# Designing a minibinder against DinB

The target is the damage-inducible protein DinB from Acidobacteriota, or possibly one domain of it.

Target sequence: MRFTMSDTSNAVYGFLLDTYETEVLKITGIWSAFPDSAVDYKPHPKSRTVIEQIEHQVQSEGRWMKAMLGIDTGDFYPSERSKQGYIEKYRADAALRLEAMKAKPDDWWTETTTFFDVKRSKAWVLTRRINHATHHRGQLLVYLRLLDQRVPSVYGPTADTGDRVIYDFEDA

Starting binder sequence: MTKDELLDELFDDFFEFLKQLVDLGEALAAASDSSSSDDSESGFSEDTRRAFKQDFFERWFKKHGVDDEERADLLKAIHDLQFD

Co-folded model of the target and the binder:
């Protein structure tokens, strides 16, 4: 098995960068699985709609990365405020963030930053963003079920993919 | 000013305010002669931080002429920034 988690520039935190990269693929894969006709669906009046979930993820990540990690990828909004526009924006921003983070030395990750009204390490902040994406990806799988849509194999096999593991987004 | 531009300015100012609040709390804790306990758990109490945040928003909304309906929208956006 070939080791692919880190290169020589970030041996300690390479796994975190690999995890971030694969999470971007997984969550944008889930967003893509919703038909355009479903973007205003929500399972409960207090829940976000599909498009609000996508907007939340893209905008909150952009604001956190800029304010807390000093990684600025420009506007927080795509030129086209649609599902596809947000997917493209998120992928482009994530690629820039990944490049910037790959360039950081190991001791950058242990530096503290202001996470709202407390101090946390920069590594913790990125870990929190990954958890945030996974949290909302889990919510959206339930939306897909409620809409009778196919649930893709973004975290192992699903009832729709059978016993075969299809990692459509990790190696694409 | 568009709603997006107003929101962007709010977030920039709020994050800067939060950084200043934390830095001030730490500086005051460091200056404290706290000899018998480690009650310098981190600057200001939770209630004090809440009061400073409420004051920040009140003054910010007044400065920008934000009516009550828009205030609710902007506060919702601030809360949505945090995970939930």
């Amino acid at each position: 098995m070939r080791f692919t988690m880190s290169d020589t520039s970030n041996a300690v935190y390479g796994f975190l960068l690999d995890t971030y990269e694969t999470e971007v693929l997984k969550i944008t894969g889930i967003w893509s699985a919703f038909p355009d006709s479903a973007v205003d669906y929500k399972p409960h009046p207090k829940s976000r709609t599909v498009i609000e979930q996508i907007e939340h993820q893209v905008q909150s990540e952009g604001r956190w990365m800029k304010a807390m990690l000093g990684i600025d990828t420009g506007d927080f909004y795509p030129s086209e405020r649609s599902k596809q526009g947000y997917i493209e924006k998120y992928r482009a921003d994530a690629a820039l963030r990944l490049e910037a983070m790959k360039a950081k030395p190991d001791d950058w990750w242990t530096e503290t930053t202001t996470f709202f009204d407390v101090k946390r390490s920069k590594a913790w902040v990125l870990t929190r963003r990954i958890n945030h994406a996974t949290h909302h990806r889990g919510q959206l799988l339930v939306y897909l079920r409620l809409l009778d849509q196919r649930v893709p194999s973004v975290y192992g096999p699903t009832a729709d993919t059978g016993d075969r593991v299809i990692y459509d987004f990790e190696d694409a | 000013m568009t709603k997006d531009e107003l929101l962007d300015e709010l977030f920039d100012d709020f994050f800067e305010f939060l950084k200043q609040l934390v830095d001030l709390g730490e500086a005051l804790a460091a200056a404290s002669d706290s000899s018998s306990s480690d009650d310098s758990e981190s600057g200001f109490s939770e209630d004090t931080r809440r009061a400073f945040k409420q004051d920040f928003f009140e003054r910010w909304f007044k400065k920008h002429g934000v009516d009550d309906e828009e205030r609710a929208d902007l506060l919702k956006a601030i809360h949505d920034l945090q995970f939930d």

Nothing here is measured in a lab: every structure and every outcome is a computed prediction.

## Variant 1

Problem: Does D39→E disrupt the binder's association with the target?

Solution: No, predicted association is essentially unaffected. Binder position 39 lies in a loop, where neither aspartate nor the longer glutamate makes steady contact with the target. The starting design remains the current lead.

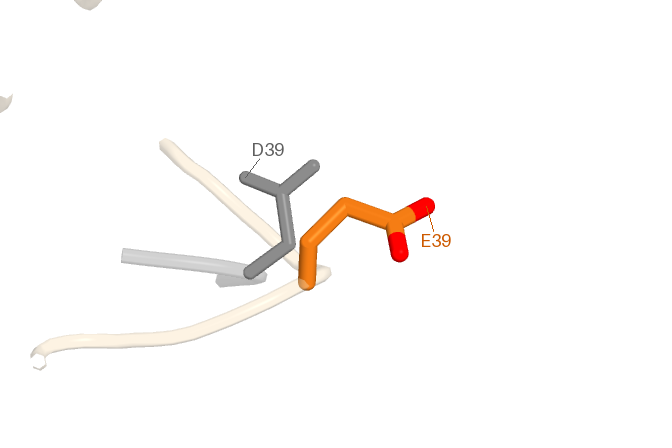
D39→E, with no target residue near enough to draw; in the close-ups, old side chains are gray, new ones orange and target residues blue. Dashes in these pictures mark polar contacts in a single prediction; some don't hold up in repeat predictions, and the text doesn't count them.

## Variant 2

Problem: How does V22→M look for binding?

Solution: Unremarkable, with modelled binding about the same. In the binder's first helix, V22 rests against target T114, D117 and K119, and methionine reaches V118 as well. However, binder E26 stops packing against target K119, and binder K53 against target D117, which may offset the gain. The substitution is not kept.

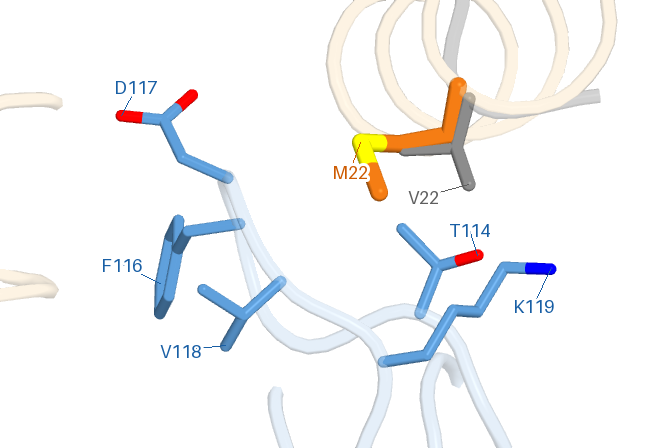
V22→M beside target T114, F116, D117, V118 and K119.

## Variant 3

Problem: Explain whether the D4→M + D12→I variant gains or loses affinity compared with the current lead.

Solution: It is predicted to lose a great deal of affinity. Both positions are in the first helix. Binder D4 lies against target Y77 and forms a salt bridge with target R81, and uncharged methionine keeps only the Y77 contact. Binder D12 grazes target K66, while isoleucine has no steady partner. Removing acids near basic target residues is a plausible cause, though neither substitution is tested alone. Both are dropped.

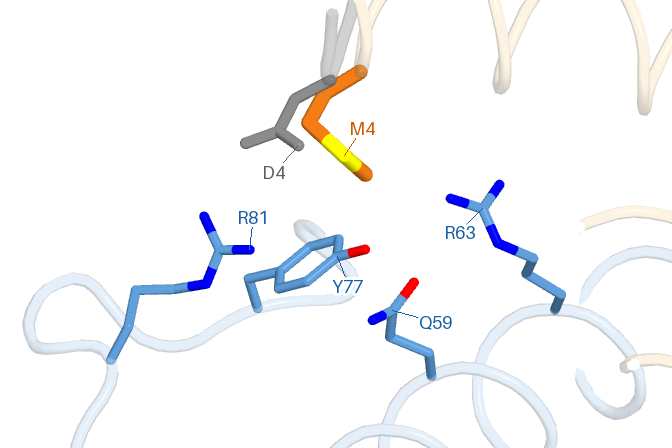
D4→M with target Q59, R63, Y77 and R81.

## Variant 4

Problem: Rate L7→N as a modification to the binder.

Solution: Very harmful to binding, by prediction. L7, in the first helix, only brushes target R63 and Y77, yet with asparagine the binder cannot be placed reliably on the target. Such light contacts do not explain the loss. Asparagine is polar and a poor helix former, so it may unsettle the binder's own fold. L7 stays.

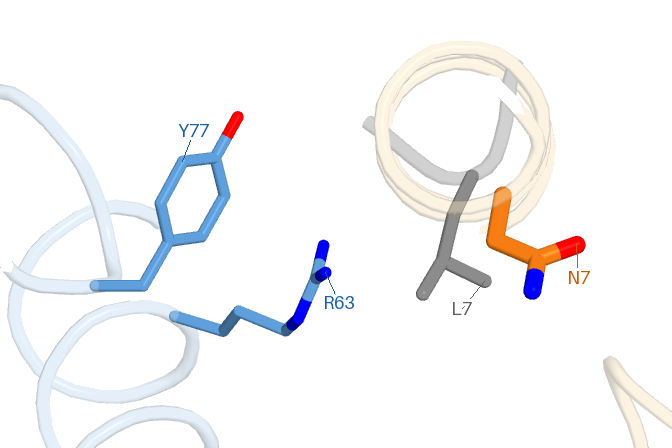
L7→N near target R63 and Y77.

## Variant 5

Problem: Estimate whether F11→D + R49→H improves, impairs or maintains binding.

Solution: It is expected to impair binding severely. In the current lead, F11 in the first helix lies against target R63, and R49 in the second helix packs and forms a salt bridge with target D117. The variant has no trustworthy bound arrangement, so its contacts cannot be read. Aspartate removes a broad nonpolar surface, and the shorter, mostly neutral histidine is a poor stand-in for arginine. Either could contribute, and neither is kept.

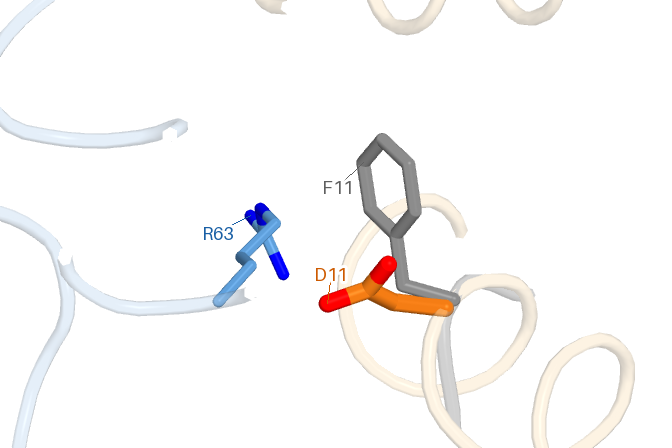
F11→D and target R63, with the variant laid onto the earlier design's pose.

## Variant 6

Problem: Does F11→D on its own disrupt association with the target?

Solution: Yes, predicted association is weakened. Binder D11 forms a salt bridge with target R63 in place of the ring's packing, while binder L81 loses its packing against target S60, W64 and F116. Nonpolar contact with the arginine's long side chain seems to be worth more here than pairing with its charge. The loss is smaller than in variant 5, suggesting that R49→H adds damage there. The current lead is unchanged.

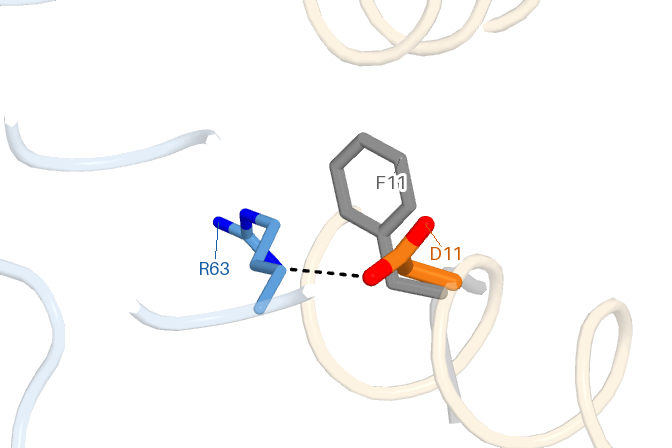
F11→D next to target R63.

## Variant 7

Problem: How does D8→Y + Q82→R look for binding?

Solution: Poor; computed binding deteriorates. Binder D8, in the first helix, forms a salt bridge with target R63, packs against F76 and hydrogen-bonds to Y77. Tyrosine touches all three and hydrogen-bonds to the F76 backbone, but gives up the salt bridge and the bond to Y77. In the third helix, R82 rests on target F116 just as Q82 does. Elsewhere, binder D4 loses its packing with target Y77, and binder K53 with target D117. The missing charge pair is a reasonable suspect, but the substitutions are not separated. Both are discarded.

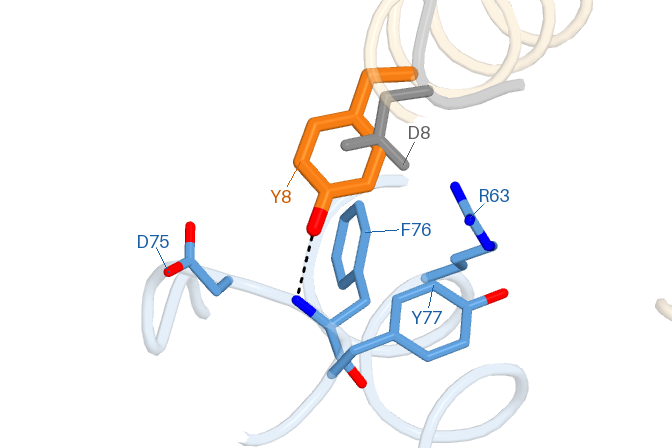
D8→Y among target R63, D75, F76 and Y77.

## Variant 8

Problem: Explain whether the D84→L variant gains or loses affinity compared with the current lead.

Solution: Neither; predicted affinity is roughly conserved. D84, the binder's last residue, sits in a loop and makes only glancing contact with target R48, H135 and H136. Leucine settles against H135, but binder L81 no longer packs against target W64. One contact appears to be traded for another, and the substitution is not adopted.

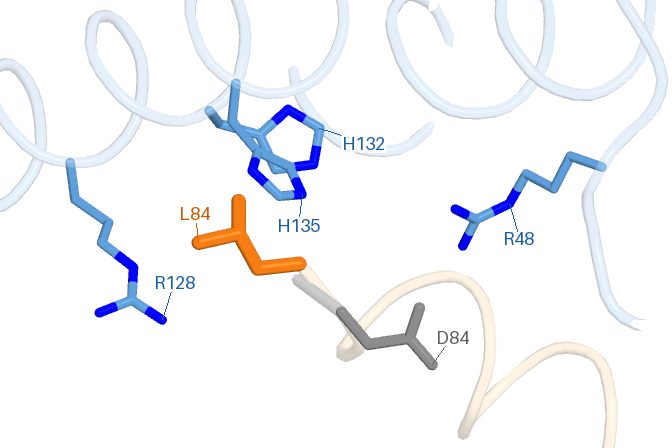
D84→L with target R48, R128, H132 and H135.

## Variant 9

Problem: Rate F11→Y + E26→Q as a modification to the binder.

Solution: Most likely neutral for binding, as modelled. Tyrosine keeps a ring against target R63. Further along the first helix, Q26 still lies against target K119 but lacks glutamate's salt bridge. Binder E41 gains a backbone-to-backbone hydrogen bond with K119, and binder S42 meets target V118. These new contacts may compensate, though the pair could hide opposing effects. The starting design remains the current lead.

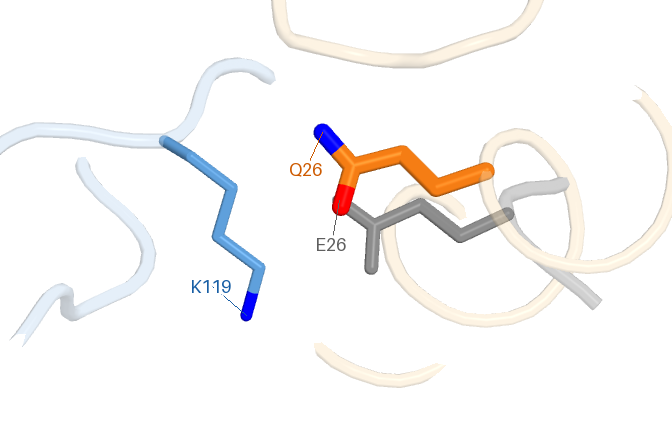
E26→Q beside target K119.

## Variant 10

Problem: Estimate whether F11→D + L18→V improves, impairs or maintains binding.

Solution: The prediction is that it impairs binding. Binder D11 again swaps packing for a salt bridge with target R63. In the first helix, L18 presses against target F116, whereas the shorter valine only skims T114, F116 and D117. Binder L81 gains contact with target Q59 but loses its packing against W64, and binder E26 and K53 lose theirs against target K119 and D117, respectively. Because F11→D alone does comparable harm, no cost can be pinned on valine. Neither is kept.

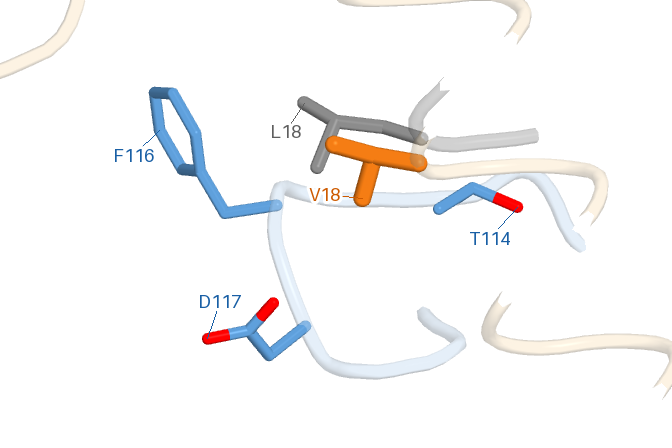
L18→V near target T114, F116 and D117.

## Variant 11

Problem: Does D84→G disrupt the binder's association with the target?

Solution: No, association is predicted to be stronger. Where aspartate makes only light contact, glycine's backbone hydrogen-bonds to target R48, H56 and H136. Leucine also removes the acidic side chain but brings no gain, so the likely advantage is glycine's small size and flexibility, which let the chain's end approach these polar groups. This variant becomes the current lead.

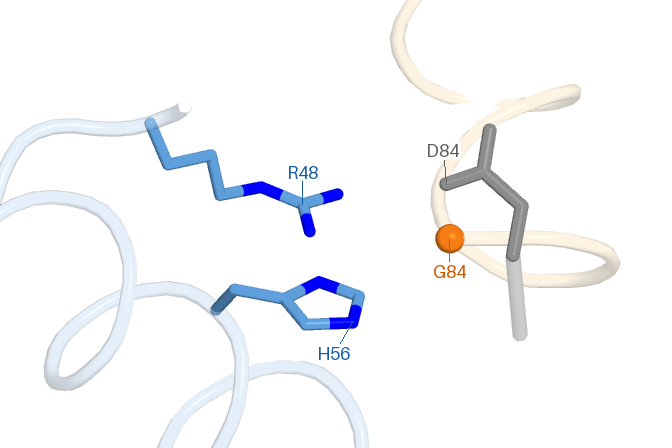
D84→G with target R48 and H56.

## Variant 12

Problem: How does L18→M + D80→G look for binding?

Solution: Unfavorable, with modelled binding weaker than the current lead's. Binder M18 packs against target F116 and D117, as L18 does in this lead. In the third helix, both D80 and G80 only graze target R48 and H56. Binder F14 gains packing with target F116, but binder G84 loses its hydrogen bonds to target H56 and H136. Glycine inside a helix may loosen the segment that positions the chain's end, although methionine's share is unknown. Both substitutions are dropped.

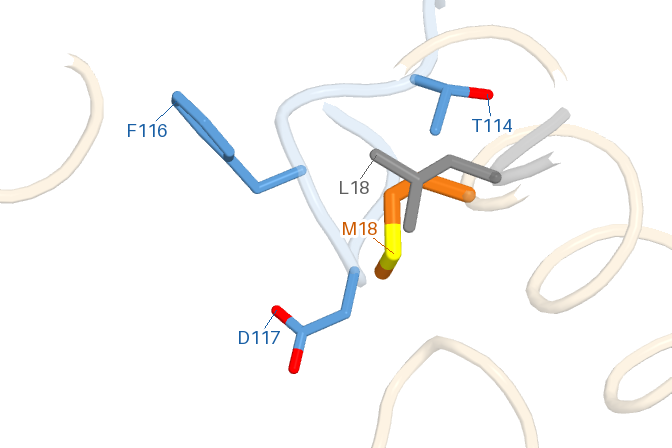
L18→M beside target T114, F116 and D117.

## Variant 13

Problem: Explain whether the F11→Y variant gains or loses affinity compared with the current lead.

Solution: It loses predicted affinity. Either ring lies against target R63, so the local contact does not explain the result. The visible change is at binder G84, which loses its hydrogen bonds to target H56 and H136. The added hydroxyl may shift the binder enough to disturb them. That would fit the neutral outcome of variant 9, which has no G84 bonds to lose, though it also carries E26→Q. Tyrosine is not adopted here.

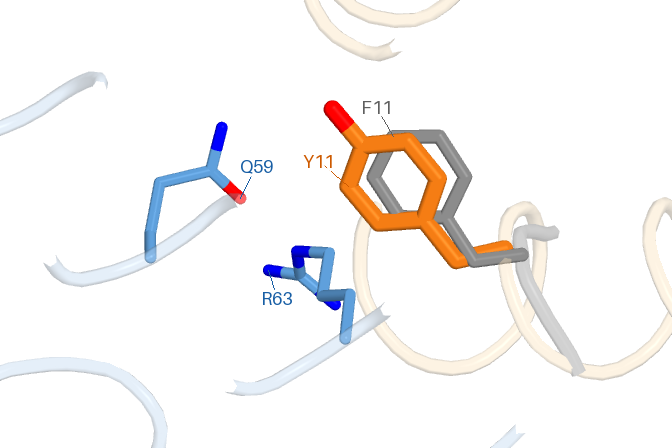
F11→Y near target Q59 and R63.

## Variant 14

Problem: Rate F11→M + F14→Y as a modification to the binder.

Solution: Beneficial to binding, by prediction. Methionine keeps the packing against target R63 with a flexible, nonpolar side chain. One helical turn away, binder F14 just brushes target F116, and Y14 has no steady target contact. These contacts do not account for the gain, and neither substitution can be credited alone. Both join G84 in the new current lead.

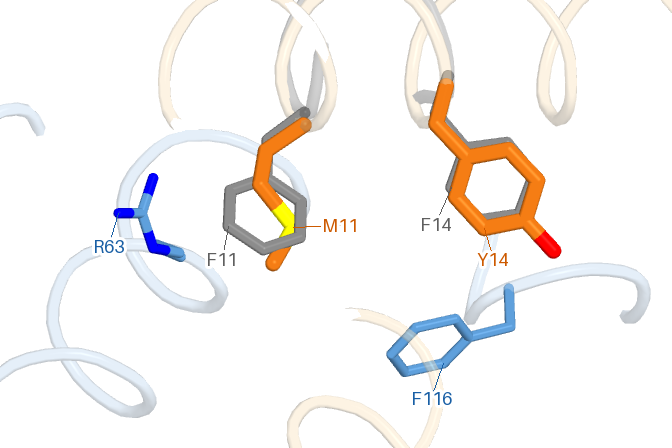
F11→M + F14→Y with target R63 and F116.

## Variant 15

Problem: Estimate whether W60→L improves, impairs or maintains binding.

Solution: It is expected to impair binding greatly. Binder position 60, in the second helix, has no steady target contact as either residue. Even so, binder D8 loses its packing against target Y77, and binder G84 its hydrogen bonds to target H56 and H136. The large tryptophan may brace the binder's helices in a way that leucine cannot. W60 is retained.

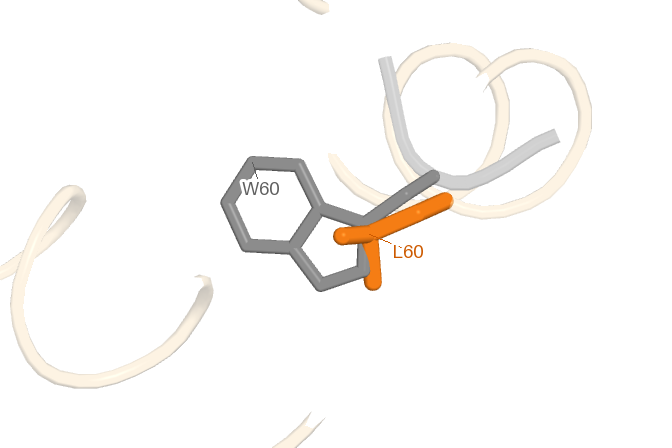
W60→L, with no target residue close enough to be shown.

## Variant 16

Problem: Does E46→L disrupt the binder's association with the target?

Solution: No, computed association is about the same. Binder position 46 is also in the second helix and has no steady target contact before or after. Both residues suit a helix, which may be why the swap is tolerated. It is not carried forward.

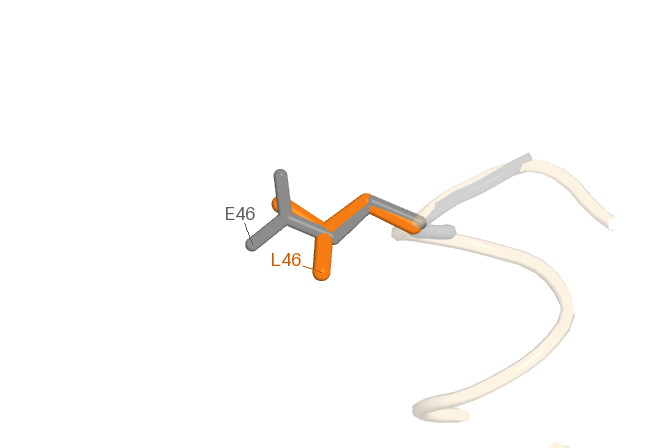
E46→L, with no target residue within drawing range.

## The final design

The best design overall is variant 14, which differs from the start by F11→M + F14→Y + D84→G. It is predicted to bind far better than the starting design, and its interface is modelled with confidence.

Final binder sequence: MTKDELLDELMDDYFEFLKQLVDLGEALAAASDSSSSDDSESGFSEDTRRAFKQDFFERWFKKHGVDDEERADLLKAIHDLQFG

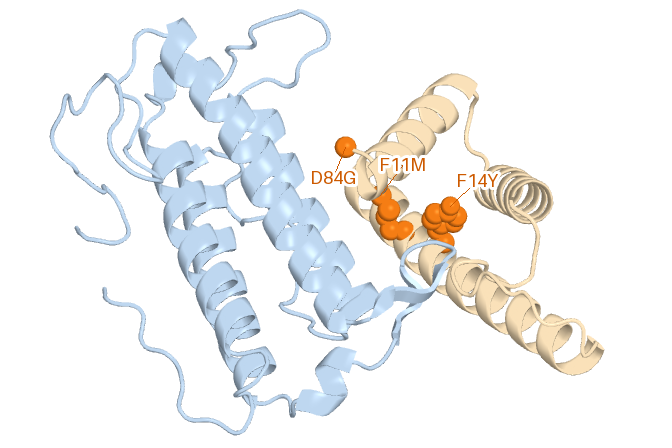
The whole final complex, with the target pale blue, the binder pale orange and the side chains that differ from the start as orange spheres.

## What the target wants from a binder

The predictions favor acids at binder positions 4 and 8, which pair with target R81 and R63, respectively, and both lie against Y77. Position 11 does best with a nonpolar side chain against target R63: methionine, accompanied by Y14, in the final design.

The modelled interface has a hydrophobic center, where binder F15, L18 and L81 gather around target F116. F15 also reaches target A67 and M68, and L81 reaches W64. Beside it, binder V22 rests on target T114, D117 and K119, and the basic R49 and K53 pair with D117. Several of these positions are never varied, so their importance is inferred from contacts.

At the chain's end, the predictions favor glycine at position 84, whose backbone bonds to target R48, H56 and H136, while binder D80 pairs with R48.

They argue against aspartate or tyrosine at position 11, and against replacing L7 with asparagine or W60 with leucine, although those two residues hardly meet the target. Variants that remove D4, D8, R49 or D80 also fare worse, though always alongside another substitution. The changes tried at positions 22, 39 and 46 make little predicted difference.